Biochemist: The target is an acetyltransferase from a viral metagenome, possibly a single domain of it: MTVDDVPKLRLEEPWMYERFIDCIASGAGPAYIVEEGANALCAFGALFEWGTNGACECWFNLIENRRMFNVSRILKRLILKLARQHKVTRMQAIVKCGSAVNNRFMRFFGFINETPNGMKNKMYNGETAFLYARCF

The starting design is a 91-residue minibinder: SLKKVDKEYIIEEVKDLLEVAIELVEEDGEPYMHAISYQDKNGIFIKIPKPTYEDGKIHLFIRVEDGRKAVLEYDLDTKEISLEFEENFFN

Predicted starting complex, target first:
Amino acid sequence: MTVDDVPKLRLEEPWMYERFIDCIASGAGPAYIVEEGANALCAFGALFEWGTNGACECWFNLIENRRMFNVSRILKRLILKLARQHKVTRMQAIVKCGSAVNNRFMRFFGFINETPNGMKNKMYNGETAFLYARCF
Amino acid sequence: SLKKVDKEYIIEEVKDLLEVAIELVEEDGEPYMHAISYQDKNGIFIKIPKPTYEDGKIHLFIRVEDGRKAVLEYDLDTKEISLEFEENFFN
């Protein structure tokens, strides 16, 4: 995934696109895009902060909701590949409590909800979120 | 420092994706694995278009940032892997 792929994402707010471009351009972590022909289906990546012991924040963006069975197999393998190549000890993701699809994906990818009661006012719009993590 | 991208490098880099393609062929008869692009830990950009399956063989068509194209072939019957770089005059 390159900076030129960022406009293909389905981000909630316009300012988020500029932030994503900055993250990709700075090399803050690996980013993958899954495509079918000219159509992007989803993107996945991780962000590493200096001074941490192999911990990363991962992100996932569903662009087009089809062939998700095959896409989910690819993503499950990409998570393991990323963890191996970058010597990851912990992946974590913040997921809106109300996103049934994303919560199901986190569980399918082997993440554990570390905040079952929710993190109130965690999202930029005041929504409650869960912290999912997978340790390696 | 940058690592030299040779056949062994590319095979190791894509082997997890090859395993997905193998699993999909064995379960569904077709490798409906979509195109993936990324930058690896050494900063090498890799693009892998959708794999193909015919005559008992899986093919991965790999593009590397330096402009080279490689074709990986996996034979499901013999379980042998081979990789060759392609030469292109007008890409």
């Amino acid at each position: 995934m390159t900076v030129d792929d960022v406009p293909k994402l389905r981000l909630e707010e316009p300012w988020m696109y500029e932030r994503f471009i900055d993250c990709i351009a700075s090399g803050a972590g690996p980013a993958y895009i899954v495509e079918e022909g000219a159509n992007a289906l989803c993107a996945f990546g991780a962000l590493f902060e200096w001074g941490t012991n192999g911990a990363c924040e991962c992100w996932f963006n569903l662009i087009e909701n089809r062939r998700m069975f095959n896409v989910s197999r690819i993503l499950k393998r990409l998570i393991l590949k990323l963890a191996r190549q970058h010597k990851v000890t912990r992946m974590q993701a913040i997921v809106k409590c109300g996103s049934a699809v994303n919560n199901r994906f986190m569980r399918f990818f082997g993440f554990i909800n570390e905040t079952p009661n929710g993190m109130k006012n965690k999202m930029y719009n005041g929504e409650t979120a869960f912290l999912y993590a997978r340790c390696f | 420092s940058l690592k030299k991208v040779d056949k062994e490098y590319i095979i190791e880099e894509v082997k997890d994706l090859l395993e997905v393609a193998i699993e999909l062929v064995e379960e569904d008869g077709e490798p409906y694995m979509h195109a993936i692009s990324y930058q690896d830990k050494n900063g090498i950009f890799i693009k892998i278009p959708k794999p193909t399956y015919e005559d008992g063989k899986i093919h991965l068509f790999i593009r590397v940032e330096d402009g080279r194209k490689a074709v990986l072939e996996y034979d499901l019957d013999t379980k042998e892997i081979s990789l060759e770089f392609e030469e292109n005059f007008f890409n």

Which part of the target are we considering?

Structural biologist: A helical stretch from N70 to H86, the strand from A31 to E36, and nearby residues including M1, T2, L41 and R67. The starting design has no reliable placement on the target. All structures and binding outcomes here are computational estimates, and none has been measured.

Biochemist: What happens with D16W, S37V and K41N together, in the binder's first helix, first strand and a loop?

Structural biologist: The original residues have no contacts we can trust. The predicted effect is neutral: this variant also lacks a credible pose, so the start remains the working design.

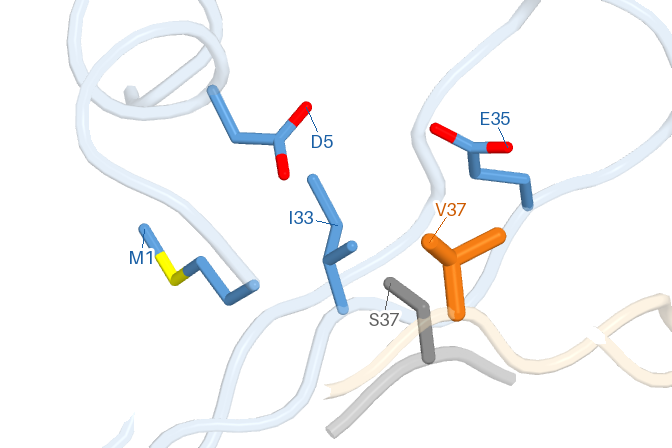
S37V near target M1, D5, I33 and E35, with the old side chain gray, the new one orange and target residues blue. Here and below, any dashes link polar atoms that lie close in one sampled model; the text counts only contacts that most of the models share.

Biochemist: And D16E alone, from that same unplaced start?

Structural biologist: The predicted effect is positive, and this becomes the working design. A confident pose appears, with binder E16 lying against target K81 and forming a salt bridge to R84. Glutamate's extra methylene probably lets the same charge reach the arginine.

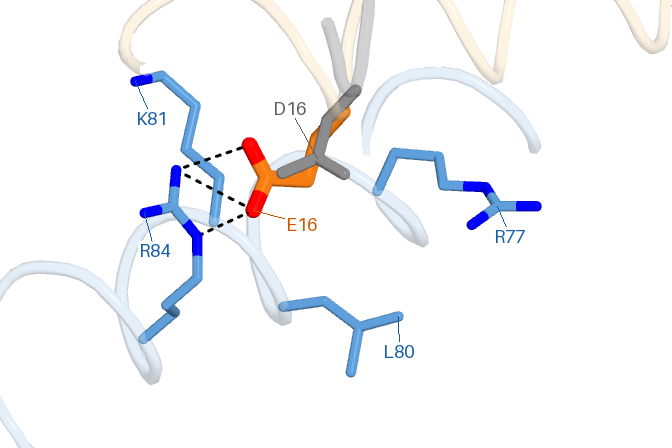
D16E with target R77, L80, K81 and R84.

Biochemist: What about Y32H, A35Q and Y38E?

Structural biologist: Binder Y32, in a loop, has a backbone hydrogen bond to target N70. In the binder's strand, A35 pairs its backbone with target E35, and Y38 rests on target Y32 and K81. The predicted effect is strongly negative, with no dependable pose left. Removing the tyrosine rings may cost packing, but the three changes can't be separated.

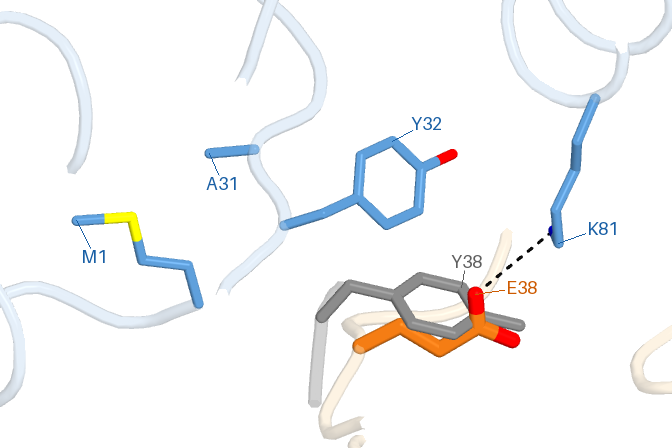
Y38E with target M1, A31, Y32 and K81.

Biochemist: E27, in the binder's first helix, makes a salt bridge with target R73. How does E27R fare?

Structural biologist: Reversing the charge has a negative predicted effect, and the placement becomes uncertain. An attraction has presumably turned into repulsion between arginines.

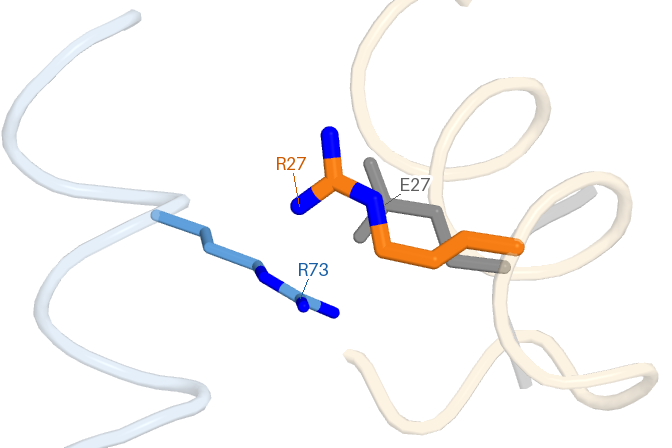
E27R with target R73.

Biochemist: Binder S37 hydrogen-bonds, backbone to backbone, with target M1 and I33. What does S37A do?

Structural biologist: The predicted effect is negative, and the binder no longer docks convincingly. Alanine can make the same backbone bonds, so those contacts don't explain it.

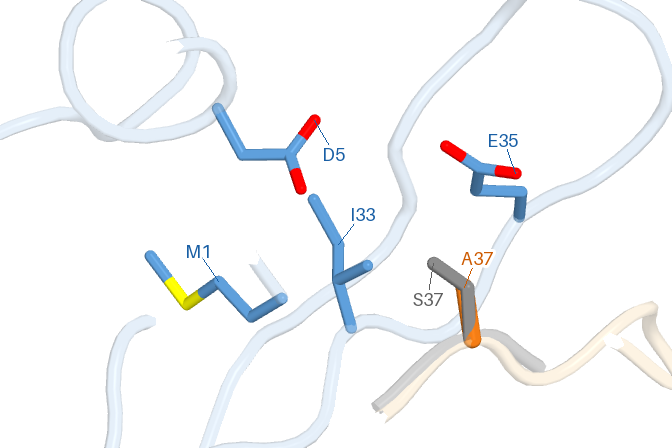
S37A with target M1, D5, I33 and E35.

Biochemist: And S37V by itself, at that same backbone pairing?

Structural biologist: Its predicted effect is negative too, again without a trustworthy pose. Valine usually suits strands, but both replacements lack serine's hydroxyl, which may therefore matter. We keep serine.

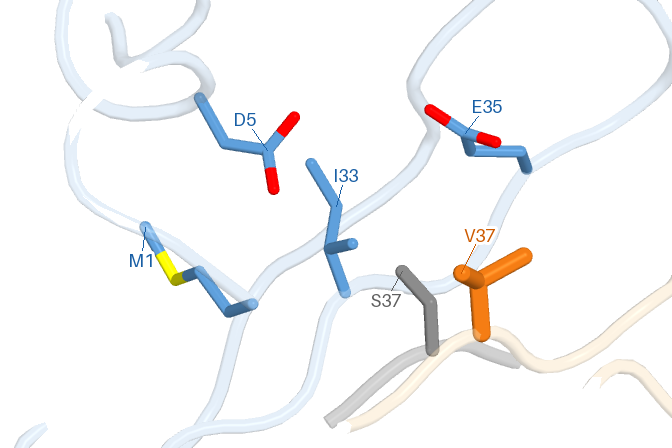
S37V with target M1, D5, I33 and E35.

Biochemist: Next door, binder Y38 lies against target Y32 and K81. What about Y38V?

Structural biologist: The predicted effect is negative and large. No reliable pose survives, possibly because a short, branched side chain can't cover the surface that the ring does.

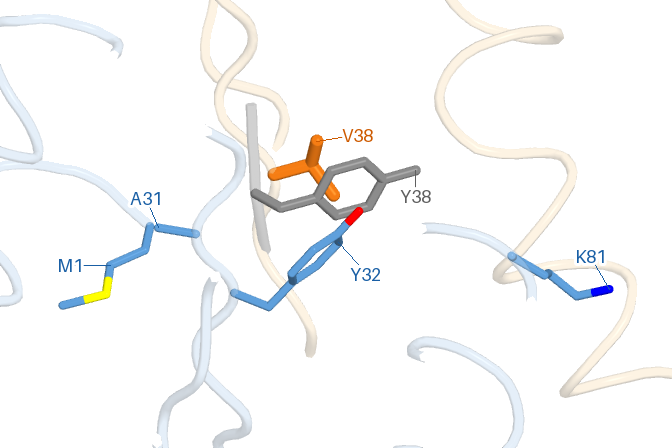
Y38V with target M1, A31, Y32 and K81.

Biochemist: How about E16S, where the glutamate touches target K81 and pairs with R84?

Structural biologist: That has a negative predicted effect and leaves the pose in doubt. Serine has neither the charge nor the length, and the earlier aspartate suggests that charge alone isn't enough.

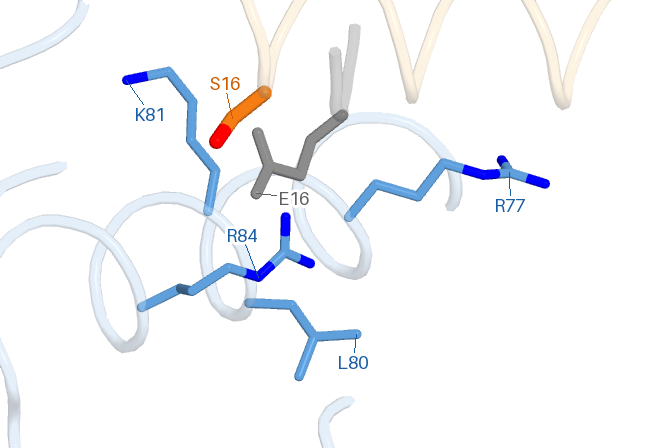
E16S with target R77, L80, K81 and R84.

Biochemist: Binder A35 shares a backbone hydrogen bond with target E35. What comes of A35N?

Structural biologist: The predicted effect is strongly positive, so N35 joins E16 in the working design. The backbone bond stays, while the binder's helix trades contacts. E16 gains packing on target R77, L17 on L78, and V20 on R73 in place of I74. Binder K15 and E19 lose packing on target R84 and R77, respectively. Asparagine may favor a backbone shape that seats the helix better, though its own contacts don't account for the gain.

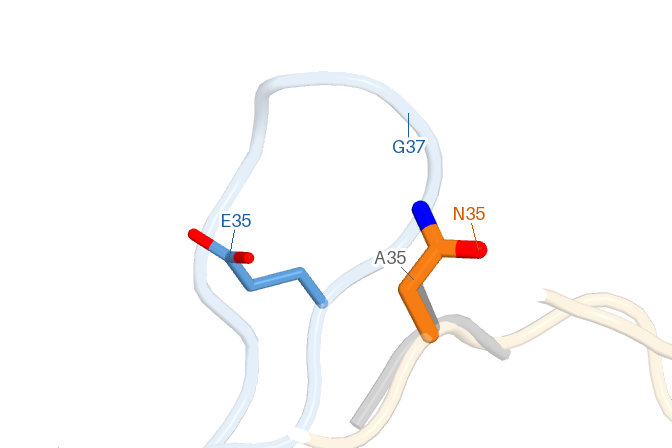
A35N with target E35 and G37.

Biochemist: What if E12K, Y32Q and K41A are combined?

Structural biologist: Binder E12, in the helix, holds target R84 through a salt bridge and a backbone hydrogen bond. Binder Y32 now leans on target I74, and binder K41 grazes Q85 and H86. The predicted effect is sharply negative. In the variant, K12 only brushes target R84, Q32 has no stable partner, and A41 hardly reaches H86. The helix packing gained with N35 also goes. Placing lysine beside arginine is a plausible culprit, but it isn't isolated.

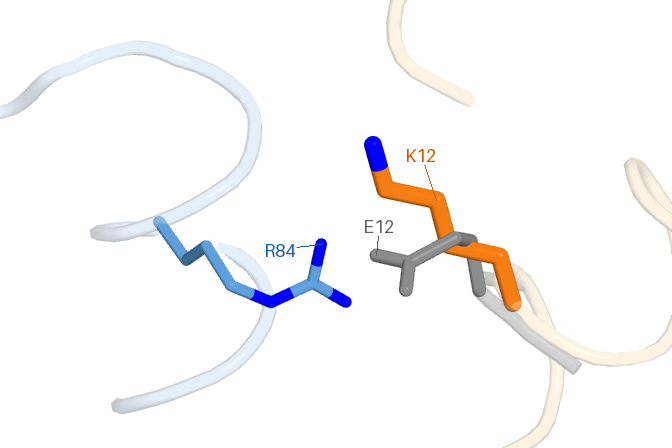
E12K with target R84.

Biochemist: And E13R, E19Q and I36V together?

Structural biologist: Binder E13 has a salt bridge and a backbone hydrogen bond with target K81, and a hydrogen bond with Q85. Binder E19 pairs with R77, while I36 nestles against target I74 and L78. The variant has a large negative predicted effect and no settled pose. It reverses one charge, removes another and trims a hydrophobic side chain, any of which could contribute.

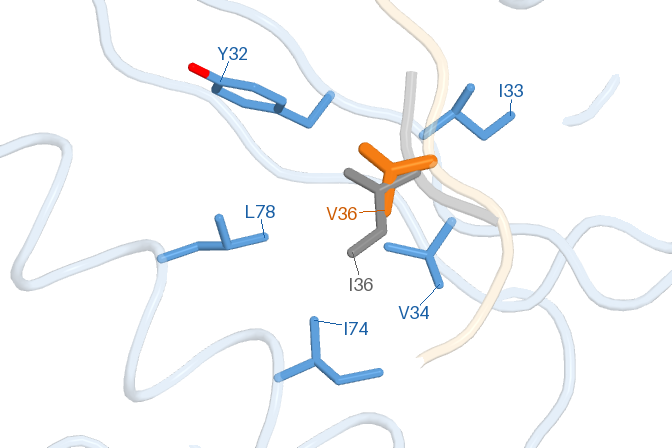
I36V with target Y32, I33, V34, I74 and L78.

Biochemist: Binder Y38 still sits on target Y32 and K81. What does Y38M give?

Structural biologist: A negative predicted effect, although methionine keeps both partners. Binder V20 even gains packing on target I74, I36 gains it on V34, and Q39 pairs its backbone with A31. Extra contacts needn't mean a better design. Alongside the valine result, this suggests that length preserves the pose, while a flat ring fits best.

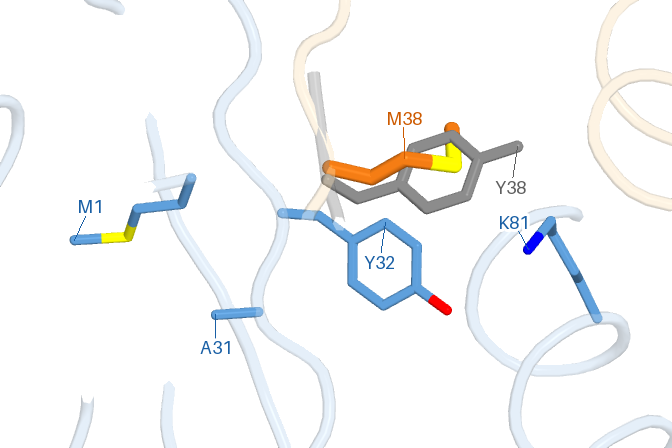
Y38M with target M1, A31, Y32 and K81.

Biochemist: What about E13D, H34F and Q39V?

Structural biologist: Binder E13 engages target K81 and Q85. H34, in the binder's loop, touches target V34, E35, E36, V71 and I74, while binder Q39 skims M1 and A31. Together their predicted effect is positive, and all three enter the working design. D13 keeps the glutamate's bonds, and V39 stays peripheral. F34 leaves target E35 but adds L41, R67 and N70. Binder V20 regains target I74, while L17 and M33 lose packing on L78 and R67, respectively. Phenylalanine plausibly suits this partly hydrophobic pocket, but no variant separates its share.

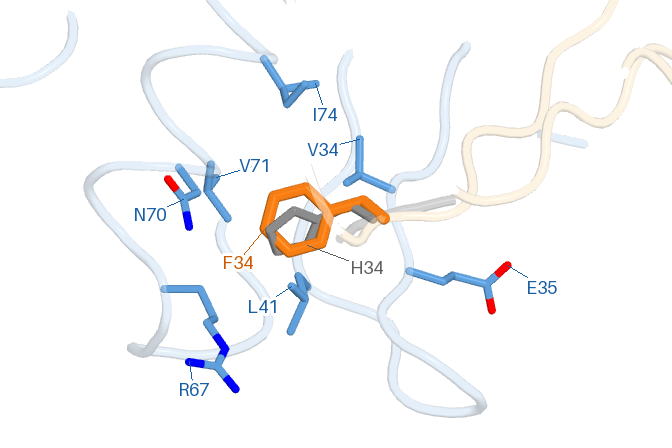
H34F with target V34, L41, R67, N70, V71 and I74.

Biochemist: Binder F34 occupies that pocket, Y32 touches target I74, and E12 holds R84. How do E12D, Y32S and F34W do together?

Structural biologist: The predicted effect is heavily negative, and confidence in the pose disappears. Aspartate may fall short, serine gives up a ring, and tryptophan may be too bulky, but we can't apportion the loss.

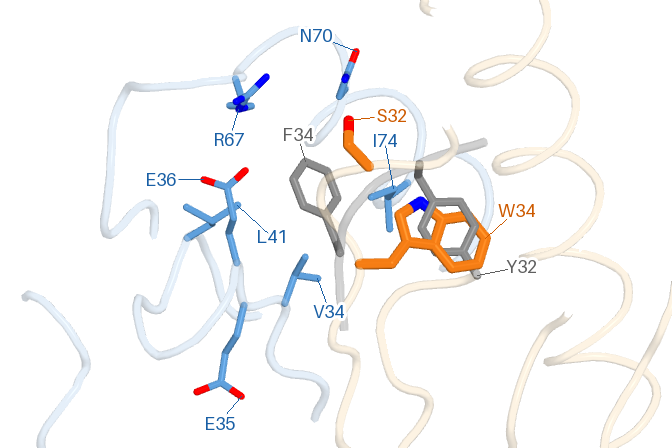
F34W and Y32S with target V34, E36, L41, R67, N70 and I74.

Biochemist: And E12T alone, at that contact with target R84?

Structural biologist: This single change has a large negative predicted effect, leaving no convincing pose. Threonine can't form a salt bridge and is less comfortable in helices. Every replacement here came in a poorer variant, consistent with a need for both negative charge and reach.

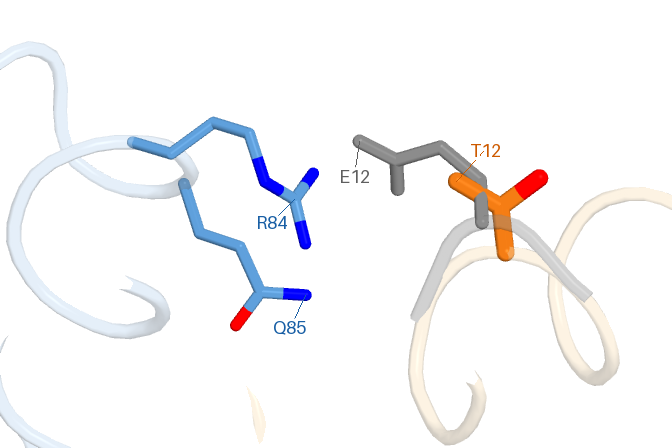
E12T with target R84 and Q85.

Biochemist: L17, in the binder's helix, now only grazes target L78. What about L17I?

Structural biologist: The predicted effect is about neutral, so leucine stays. Isoleucine settles against target L78 and K81, and binder K41 against Q85, but binder I36 loses I74. The gains and loss may cancel.

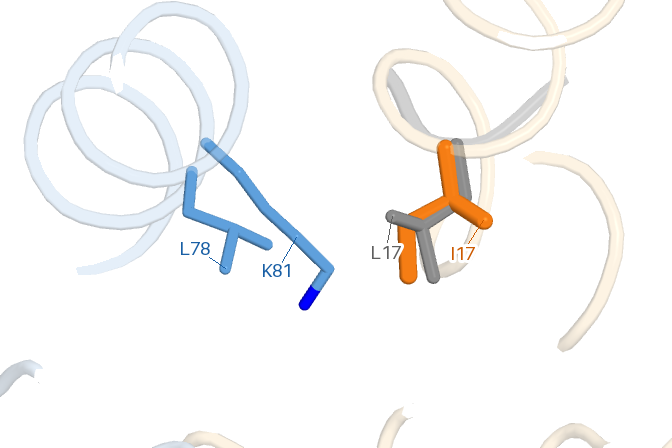
L17I with target L78 and K81.

Biochemist: Binder E16 now lies along target R77, L80 and K81 and pairs with R84. What happens with E16N?

Structural biologist: The predicted effect is negative, and the binder shifts. N16 touches target K81 and hydrogen-bonds to Q85. Binder E12 gives up R84 for packing on Q85, and E19 comes against K81. Binder D13 loses its backbone bond to K81 and gains a hydrogen bond to target Y32. A long acidic side chain at 16 seems to keep the helix in register.

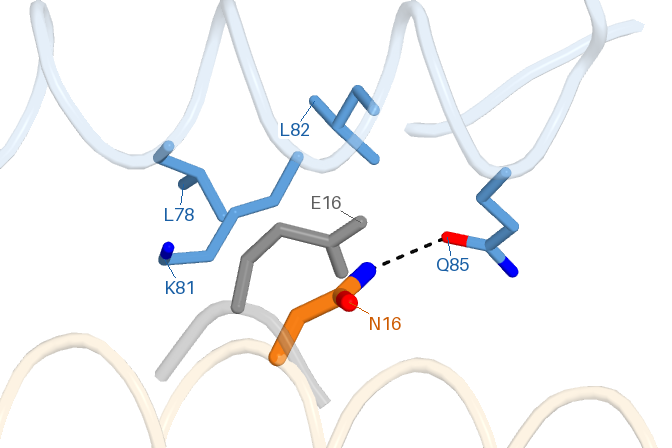
E16N with target L78, K81, L82 and Q85, the old binder laid onto the new pose.

Biochemist: And L24V, where the binder's helix makes only glancing contact with target R73?

Structural biologist: There is essentially no predicted effect, and the working design stands. Valine rests against target R73, whose salt bridge with binder E23 gives way to one with D28. That looks like an even exchange.

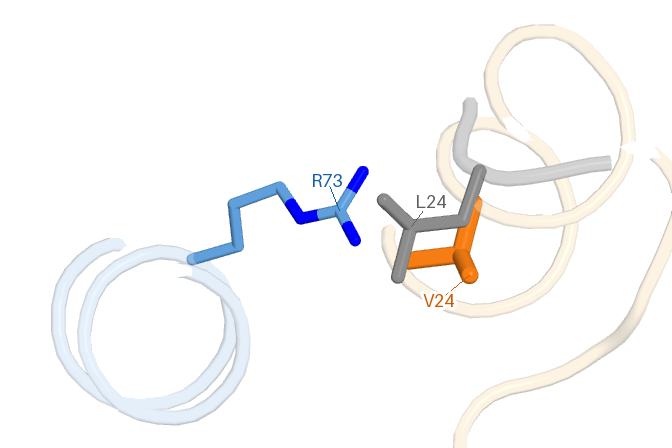
L24V with target R73.

Biochemist: Which design comes out best overall?

Structural biologist: The one carrying E13D, D16E, H34F, A35N and Q39V. It has a confident modelled interface and is predicted to be far better than the start: SLKKVDKEYIIEDVKELLEVAIELVEEDGEPYMFNISYVDKNGIFIKIPKPTYEDGKIHLFIRVEDGRKAVLEYDLDTKEISLEFEENFFN

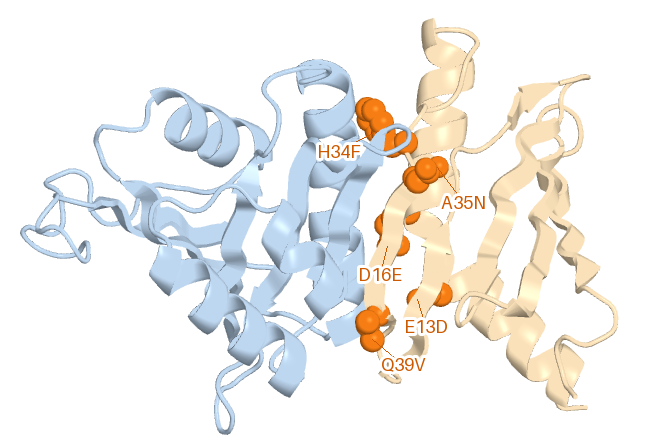
The final complex, with the target pale blue, the binder pale orange and side chains that differ from the start as orange spheres.

Biochemist: So what does this target want from a binder?

Structural biologist: The predictions favor an acidic helix facing the target's basic one. Binder E12 and E16 pair with target R84, D13 with K81, E19 and E23 with R77, and E23 and E27 with R73. Glutamate is preferred at 12 and 16, while either acid appears workable at 13.

They also favor a binder strand that pairs with the target's, using asparagine at 35 and serine at 37. Around it, binder V20, Y32, F34 and I36 gather on target I74, with F34 extending toward V34, L41 and V71. Binder Y38 covers target Y32 and K81, and F45 rests on T2. Binder positions 17 and 24 tolerate the similar hydrophobic residues tried.

The predictions argue against neutralizing or reversing the helix's key charges, shortening E16, swapping S37 for a nonpolar residue, or giving up the ring at 38. Tryptophan at 34 and replacements for binder Y32 are suspect too, though they appear only alongside other changes.